# Nanobody variants against CyaY

The target is the iron-sulfur cluster assembly protein CyaY from Colwellia psychrerythraea.

Target sequence: MNDSQYNLIAEALLLAIEEAIEDSGVDIDYEGVGGLLTLTFKNNSKVIINKQAPLHEIWVATKFNGHHFVLNNDSWTDKRSGEEFWQFLSNAVSTQAETELTLSAQ

Starting nanobody, numbered sequentially along the chain: EVQLVESGGGVVQPGRSLRLSCAASGFTSSDDYQHWVRQAPGKGLEWIGNIEPDGEIYYNPSLKSLVTISRDDSTNTLYLQMNSLRAEDTAIYYCARWVVGPDVGAYWGKGTLVTVSS

Backbone model:
């Protein structure tokens, strides 16, 4: 995967997250600046999702831990745990929003 | 109040070395991701590298041979050593801290300007 392909795929992921948050109907604020997407929940906790373009990765910080995602077979997976990105994000967001949510690519 | 303050910037000649510092205060967690990022005039942010809570250091592969990141936990200070500086290294250099845990968030310093000019 070259840098241009990475950037297109990663920007599509960030946009998909924003759209999924909007479609959820849950009061989660989001702000994107320069490849960094910050989600802010009613309890003032945050999730930070960041392009790590030099490594072709997506990095996520949650209330509980930090995670590095790589693109494997058209799916973003956690380098350490192997967890799929949308399953991971759904769990993290549900915990911090204090309500059950399922987020998916649209 | 949490605060990150960069220092050590200035005008340097090409080929010289420069060490930047980032003093952190007001943070209550030791489980942080500590980053250096730069922004050249008219360009986007470029990630330089980080130190993770476990002490692992990651670098931008294009900069890896030119930079060294370190920290001093006793003074809560992050360092960036830059060698063989070139005109294209002219940028505002920021430290950033990604806090994990109850105070999760991205915190940025004000930046310090490095100008590489003959």
């Amino acid at each position: 995967m070259n840098d241009s392909q990475y950037n297109l795929i990663a920007e599509a992921l960030l946009l998909a997250i924003e759209e999924a948050i909007e479609d959820s109907g849950v009061d989660i604020d989001y702000e994107g600046v320069g490849g960094l997407l910050t989600l802010t929940f009613k309890n003032n906790s945050k999730v930070i999702i960041n392009k790590q373009a030099p490594l072709h990765e997506i990095w996520v910080a949650t209330k509980f831990n930090g995670h590095h995602f790589v693109l494997n077979n058209d799916s973003w997976t956690d380098k350490r745990s192997g967890e799929e990105f949308w399953q991971f994000l759904s769990n993290a967001v549900s915990t911090q929003a204090e309500t059950e949510l399922t987020l998916s690519a649209q | 109040e949490v605060q990150l303050v960069e220092s050590g910037g200035g005008v340097v000649q090409p080929g010289r070395s420069l060490r930047l510092s980032c003093a952190a205060s007001g943070f209550t967690s030791s489980d942080d991701y500590q980053h250096w990022v730069r922004q050249a005039p008219g360009k986007g942010l470029e990630w330089i590298g980080n130190i993770e809570p476990d002490g692992e250091i990651y670098y931008n592969p294009s900069l890896k041979s030119l930079v060294t990141i370190s920290r001093d936990d006793s003074t809560n200070t992050l360092y960036l050593q830059m060698n063989s500086l070139r005109a294209e290294d002219t940028a505002i250099y920021y430290c950033a801290r990604w806090v994990v845990g109850p105070d999760v968030g991205a915190y940025w310093g004000k930046g310090t300007l490095v100008t590489v000019s003959s």

All structures and outcomes here are computed predictions, untested by experiment.

## Candidate 1: S29I, Y33F, V104I

Q: How does the nanobody respond to S29I and Y33F in CDR1, with V104I in CDR3?

A: It ranks just as poorly as the start, which remains the parent sequence. Neither is placed reliably on the target, so contacts cannot explain why the added hydrophobicity makes no difference.

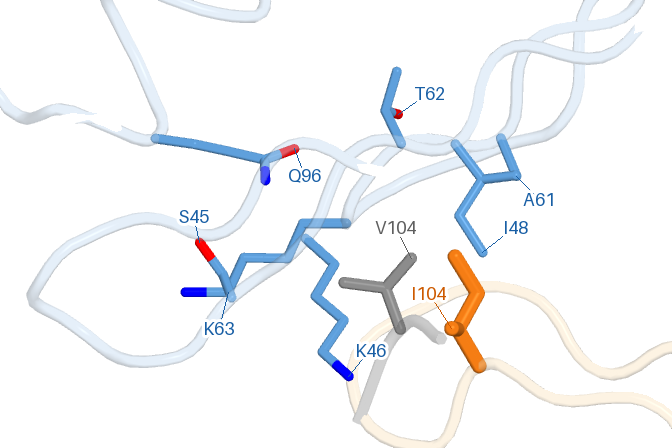
V104I near target Lys46, Ile48 and Thr62, with the old side chain gray, the new one orange and target residues blue. Throughout, dashed lines are the polar contacts of just the one model drawn; a bond that most other predictions lack is treated as absent in the text.

## Candidate 2: A106I

Q: What does A106I in CDR3 do?

A: It is predicted to strengthen binding and is carried forward. The nanobody now takes a defined position, with its Ile106 against target Leu36. The larger side chain probably reaches a hydrophobic patch on this strand that alanine cannot.

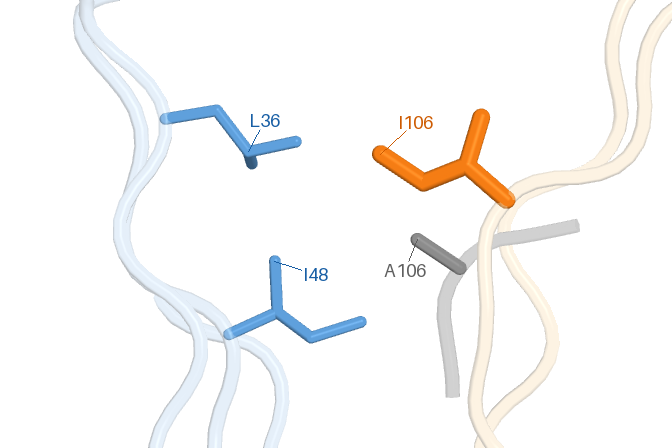
A106I with target Leu36 and Ile48.

## Candidate 3: Y33F, V100I, V104A

Q: What follows from Y33F together with V100I and V104A in CDR3?

A: The candidate ranks far better and becomes the parent sequence. The binder shifts, and its Phe33, lacking tyrosine's hydroxyl, gives up a hydrogen bond to the target's Gly66 backbone but adds contact with Ala61 and Asn65. Binder residue 100 leaves target Ala61 for Ile48, Thr62 and Lys63, and forms a backbone hydrogen bond with Lys46. Binder residue 104 trades target Ile48 for Ser45. The overall fit may improve, but no single replacement can be credited.

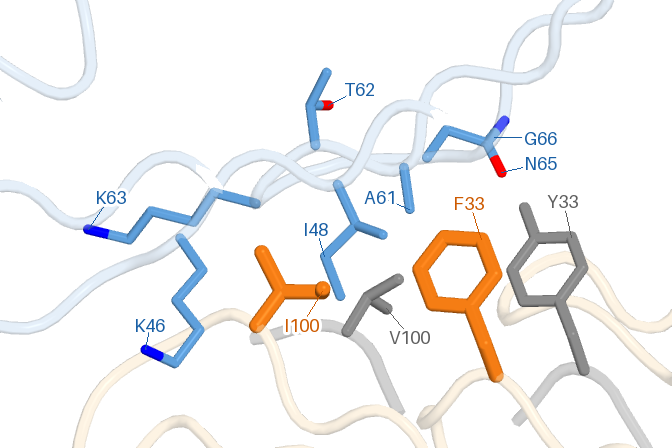
V100I and Y33F with target Lys46, Ile48, Ala61 and Gly66.

## Candidate 4: F33Y, V99A, I100V, A104V

Q: What if F33Y, I100V and A104V undo those changes while V99A enters CDR3?

A: Predicted binding is stronger, making this the parent sequence. The binder shifts again: Val104 nestles among target Lys46, Val47, Ile48, Ala61 and Thr62, Val100 meets target Ala61 and Asn65, and Tyr33 regains its hydrogen bond.

Only V99A separates this design from candidate 2, so it accounts for the gain between those two. Binder Ala99 merely grazes target Ala61, and Val99 has no stable contact, which suggests an indirect effect: a smaller side chain may let the loop settle differently.

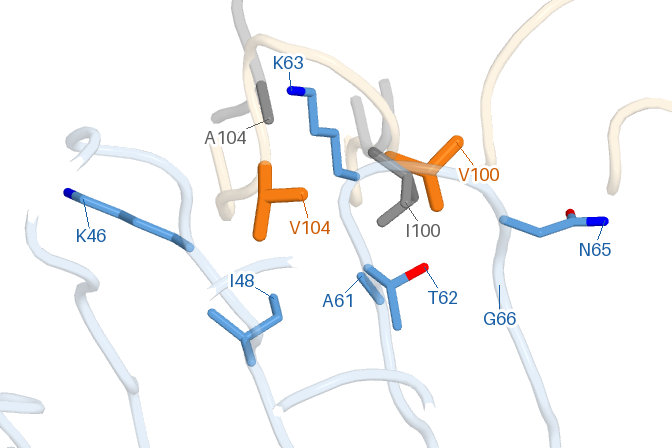
I100V and A104V near target Lys46, Ile48 and Ala61, with the old binder laid onto the new pose.

## Candidate 5: V104I

Q: How does V104I fare on its own?

A: It ranks far worse and is dropped. Binder Ile104 keeps most of valine's neighbors but loses target Val47. Binder Trp98 and Ile106 also lose target Ile48, and Gly101 loses its backbone hydrogen bond to target Lys63. The extra carbon seems to wedge the loop away from the target's sheet.

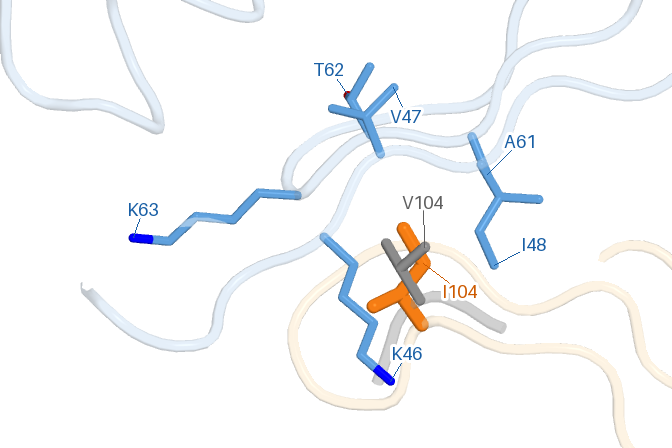
V104I with target Lys46, Val47, Ile48 and Lys63.

## Candidate 6: Y33Q, D54E, W98F, G105L

Q: What happens with Y33Q, D54E, W98F and G105L, spread over all three CDRs?

A: Predicted binding is much weaker, and the parent sequence stays. No reliable complex emerges. In the parent, Trp98 covers target Ile48, Trp59, Val60, Ala61 and Gly66 and hydrogen-bonds to target Asn50, which phenylalanine's ring cannot do. The other replacements may disturb the Tyr33 contact, alter Asp54's salt bridge to target Arg80, or crowd Gly105's place beside target Ile48. Their effects cannot be separated.

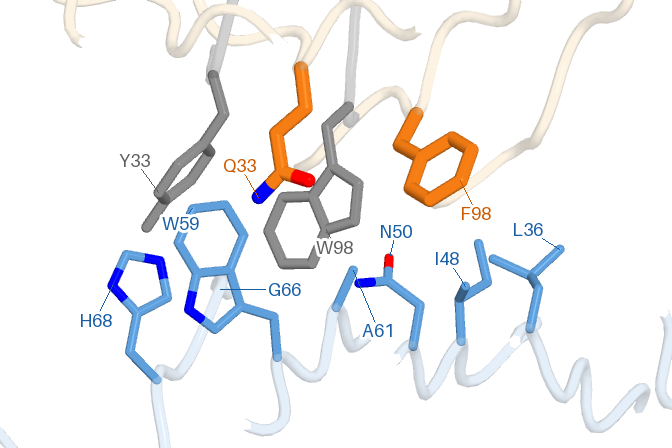
W98F and Y33Q with target Ile48, Asn50, Trp59 and Gly66.

## Candidate 7: P102D

Q: What is the effect of P102D in CDR3?

A: The candidate is slightly superior by the score and becomes the parent sequence. Where proline only brushes target Lys63, binder Asp102 forms a salt bridge. The gain may be small because water competes for charges on a surface loop.

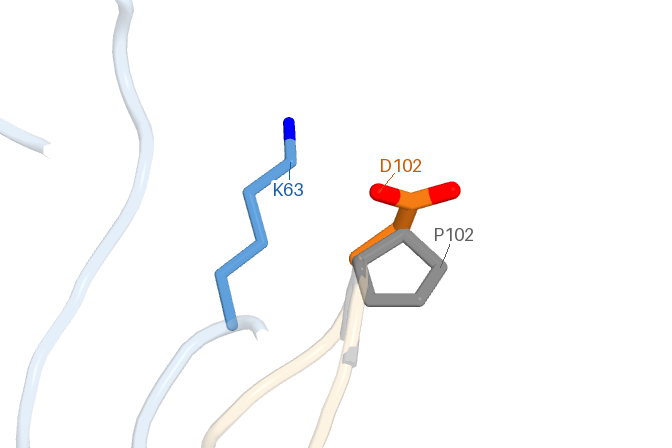
P102D with target Lys63.

## Candidate 8: E52T

Q: Where does E52T in CDR2 leave the design?

A: It is predicted to weaken binding greatly and is not kept. Binder Glu52 hydrogen-bonds to target His68, whereas the threonine variant has no dependable placement. Threonine is shorter and uncharged, so it probably cannot supply the same bond.

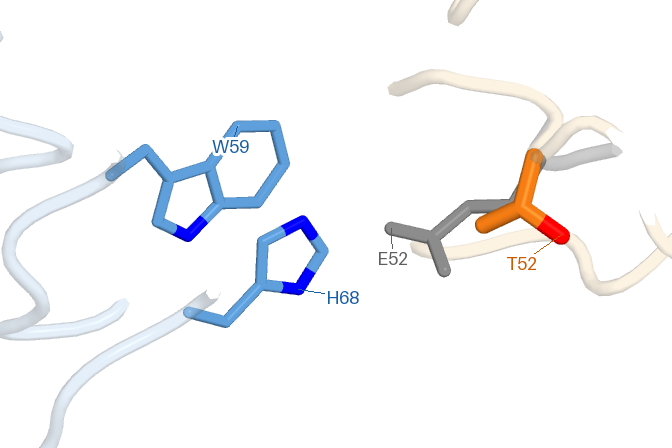
E52T with target Trp59 and His68.

## Candidate 9: Y33F, V100I, D102P, V104A

Q: How do Y33F, V100I, D102P and V104A perform with Ala99 present?

A: They rank far worse, leaving the parent sequence in place. The binder shifts, Pro102 forfeits the salt bridge, Ile100 only skims target Thr62 and Lys63, and Ala104 retains just target Lys46. This is candidate 3 plus V99A, yet Ile100 lacks the backbone hydrogen bond seen there. What these side chains contribute appears to depend on binder position 99.

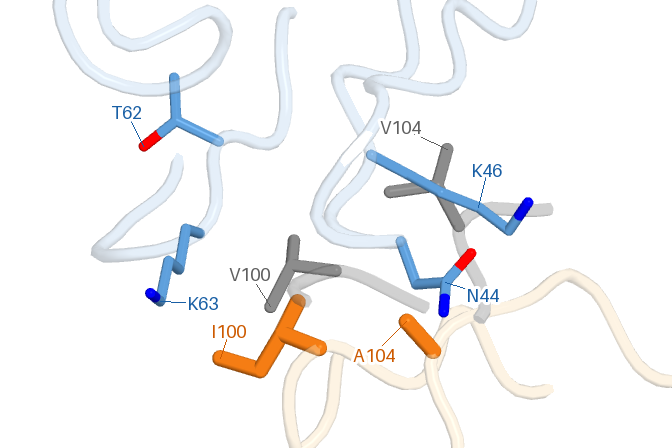
V104A and V100I near target Lys46, Thr62 and Lys63, with the old binder laid onto the new pose.

## Candidate 10: I106M

Q: What does I106M in CDR3 change?

A: The candidate is inferior by the score, so isoleucine stays. Binder Ile106 rests against target Leu36 and Ile48, while Met106 keeps only faint contact with Ile48. A branched side chain probably fits this patch more snugly than a slender, flexible one.

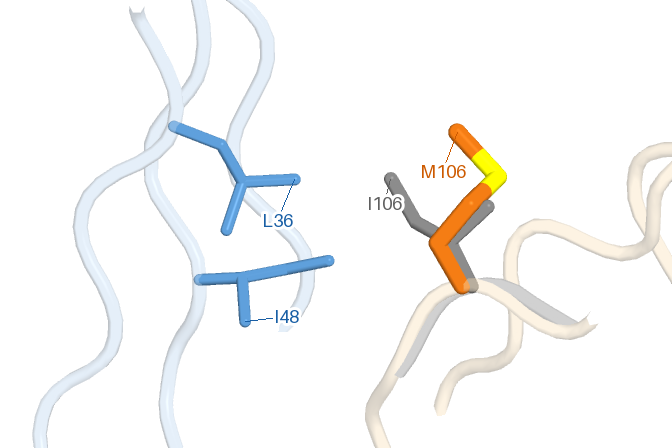
I106M with target Leu36 and Ile48.

## Candidate 11: V104P

Q: How does V104P compare with the parent sequence?

A: Predicted binding is far weaker, and valine is retained. Binder Pro104 still meets target Lys46 and Ile48 but loses Val47, Ala61 and Thr62. Framework Pro61 also parts from target Pro54 and Leu55. Proline's constrained backbone may reshape CDR3 enough to disturb distant contacts.

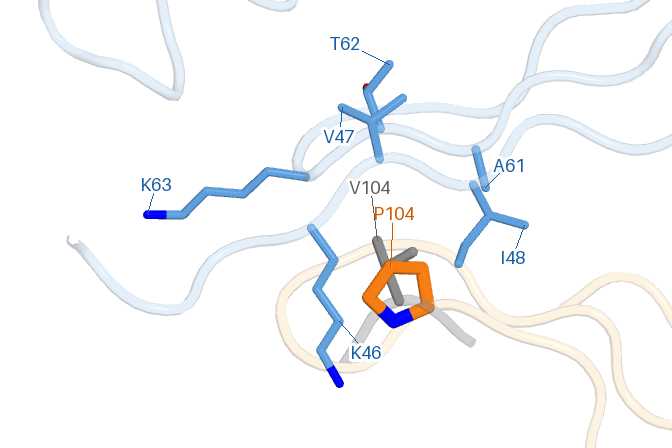
V104P with target Lys46, Ile48, Ala61 and Thr62.

## Candidate 12: V104A

Q: What about V104A alone?

A: It ranks far worse and is set aside. Binder Ala104 makes only glancing contact with target Lys46 and Thr62, and binder Trp98 loses target Ile48. In this parent sequence, alanine seems too small for the space that valine fills.

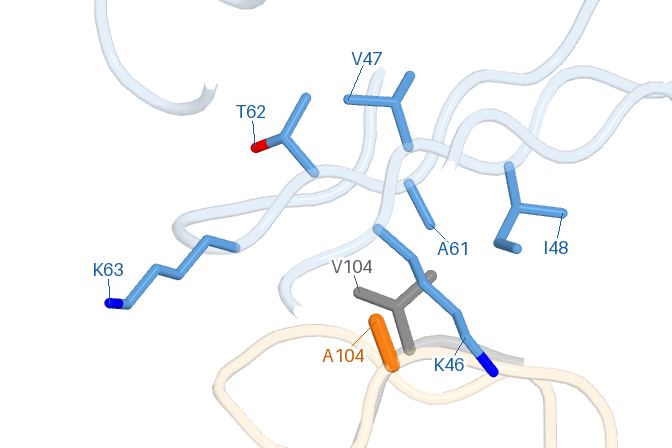
V104A with target Lys46, Ile48 and Thr62.

## Candidate 13: Y33V, D54N, V100L

Q: What results from Y33V, D54N and V100L, one in each CDR?

A: The combination is far inferior by the score and is dropped. Binder Val33 no longer reaches target Gly66, neutral Asn54 cannot form the salt bridge with target Arg80, and Leu100 keeps target Ala61 but loses Asn65. Binder Trp98 also loses its hydrogen bond to target Asn50. Any of these losses could contribute.

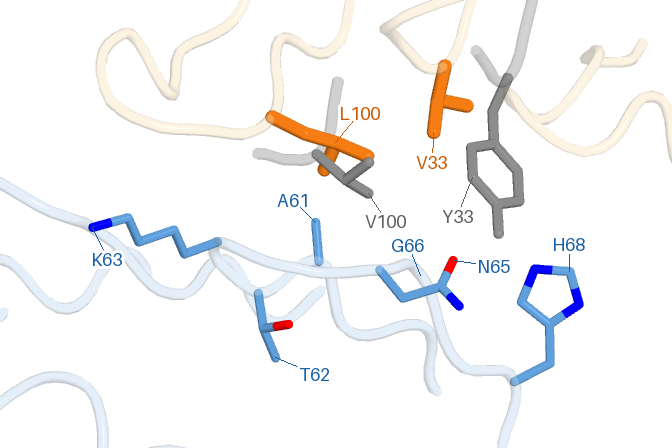
V100L and Y33V with target Ala61, Asn65 and Gly66.

## Candidate 14: D54E, V100L, G101E

Q: How does a candidate carrying D54E, V100L and G101E rank?

A: It ranks far worse, and the parent sequence stands. Its position on the target is uncertain. In the parent, Gly101 hydrogen-bonds backbone to backbone with target Thr62 and Lys63, a close approach that glutamate may obstruct. The longer side chains at binder positions 54 and 100 could also be responsible.

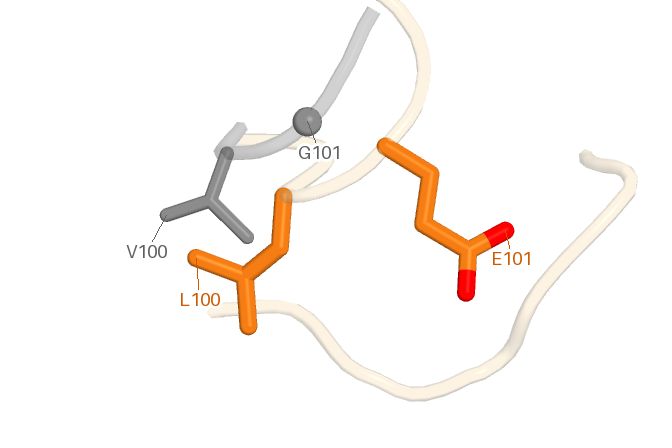
V100L and G101E, with the old binder laid onto the new pose and no target residue close enough to draw.

## Candidate 15: E52Y, W98N, G101Y, D102Q

Q: What do E52Y, W98N, G101Y and D102Q do together?

A: They are predicted to weaken binding sharply, and none is kept. The candidate finds no well-defined placement. It lacks the acidic partners of target His68 and Lys63, loses the tryptophan that covers the target's sheet, and puts a bulky ring where the backbones meet. Each is a plausible cause, but none is isolated.

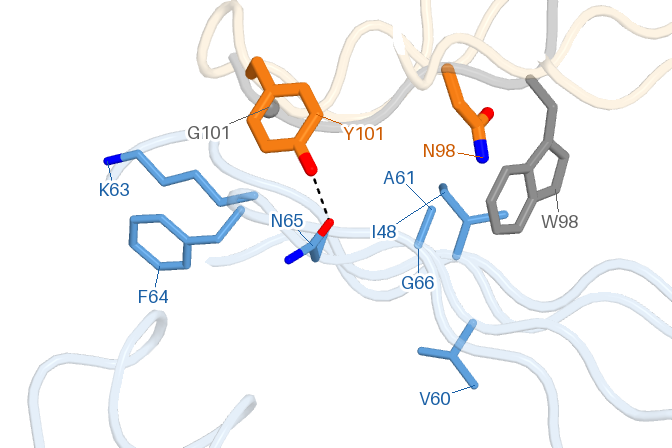
W98N and G101Y with target Ile48, Ala61, Lys63 and Phe64.

## Candidate 16: V100H, D102W, V104W

Q: What comes of V100H, D102W and V104W in CDR3?

A: Predicted binding is much weaker, so the parent sequence is unchanged. The complex cannot be modelled with confidence. Large rings probably overfill the valines' sites around target Ala61, and tryptophan offers no charge to pair with target Lys63, though the share of each replacement is unknown.

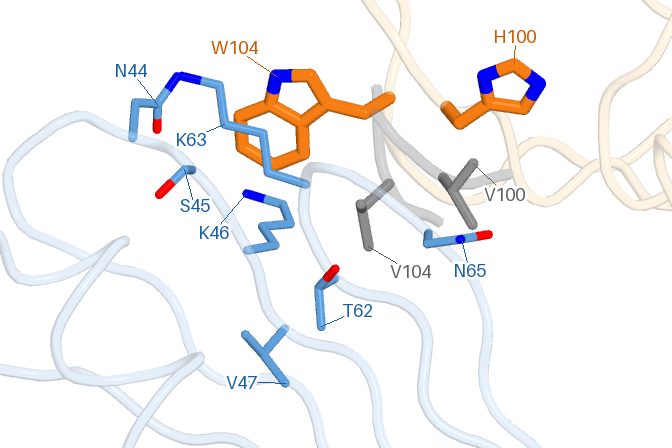
V104W and V100H with target Lys46, Val47, Thr62 and Asn65.

## The resulting design: V99A, P102D, A106I

Candidate 7 is the best overall, ranking far better than the start with a confidently predicted interface.

Final sequence: EVQLVESGGGVVQPGRSLRLSCAASGFTSSDDYQHWVRQAPGKGLEWIGNIEPDGEIYYNPSLKSLVTISRDDSTNTLYLQMNSLRAEDTAIYYCARWAVGDDVGIYWGKGTLVTVSS

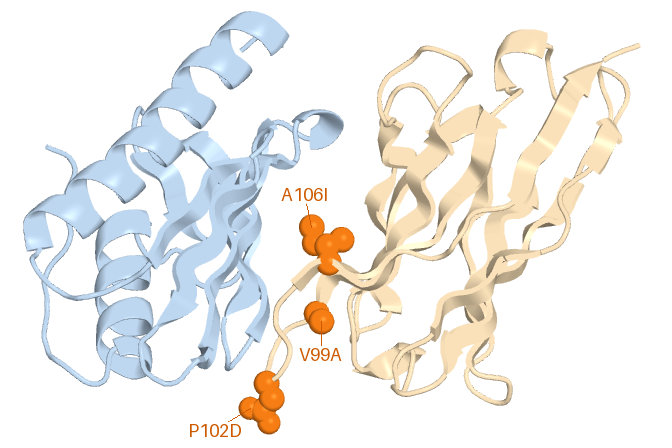
The final complex, with the target pale blue, the binder pale orange and side chains that differ from the start as orange spheres.

## What CyaY wants from a binder

The predictions favor a closely fitted, hydrophobic CDR3 against the target's strands. Binder position 106 does best with isoleucine, rather than alanine or methionine, over target Leu36 and Ile48. Alanine outperforms valine at binder position 99 in this loop, and alongside it position 104 needs valine: isoleucine, proline and alanine all rank far worse.

Around that core, the predictions favor acidic binder residues: Glu52 for target His68, where threonine is costly, and Asp102 for a slight gain at target Lys63. The best design also uses Asp54 against target Arg80, Trp98 across the sheet, Tyr33 on target Gly66, compact Val100 by target Ala61, and Gly101 for backbone pairing, although these positions are changed only in combinations. Binder His35 and Asn50 meet target Trp59, while framework Trp47 and Pro61 cover target Pro54 and Leu55.

On these predictions, it is best to avoid crowding the CDR3 tip with bulky side chains, removing the acidic partners, or assuming that replacements which suit one version of the loop will suit another.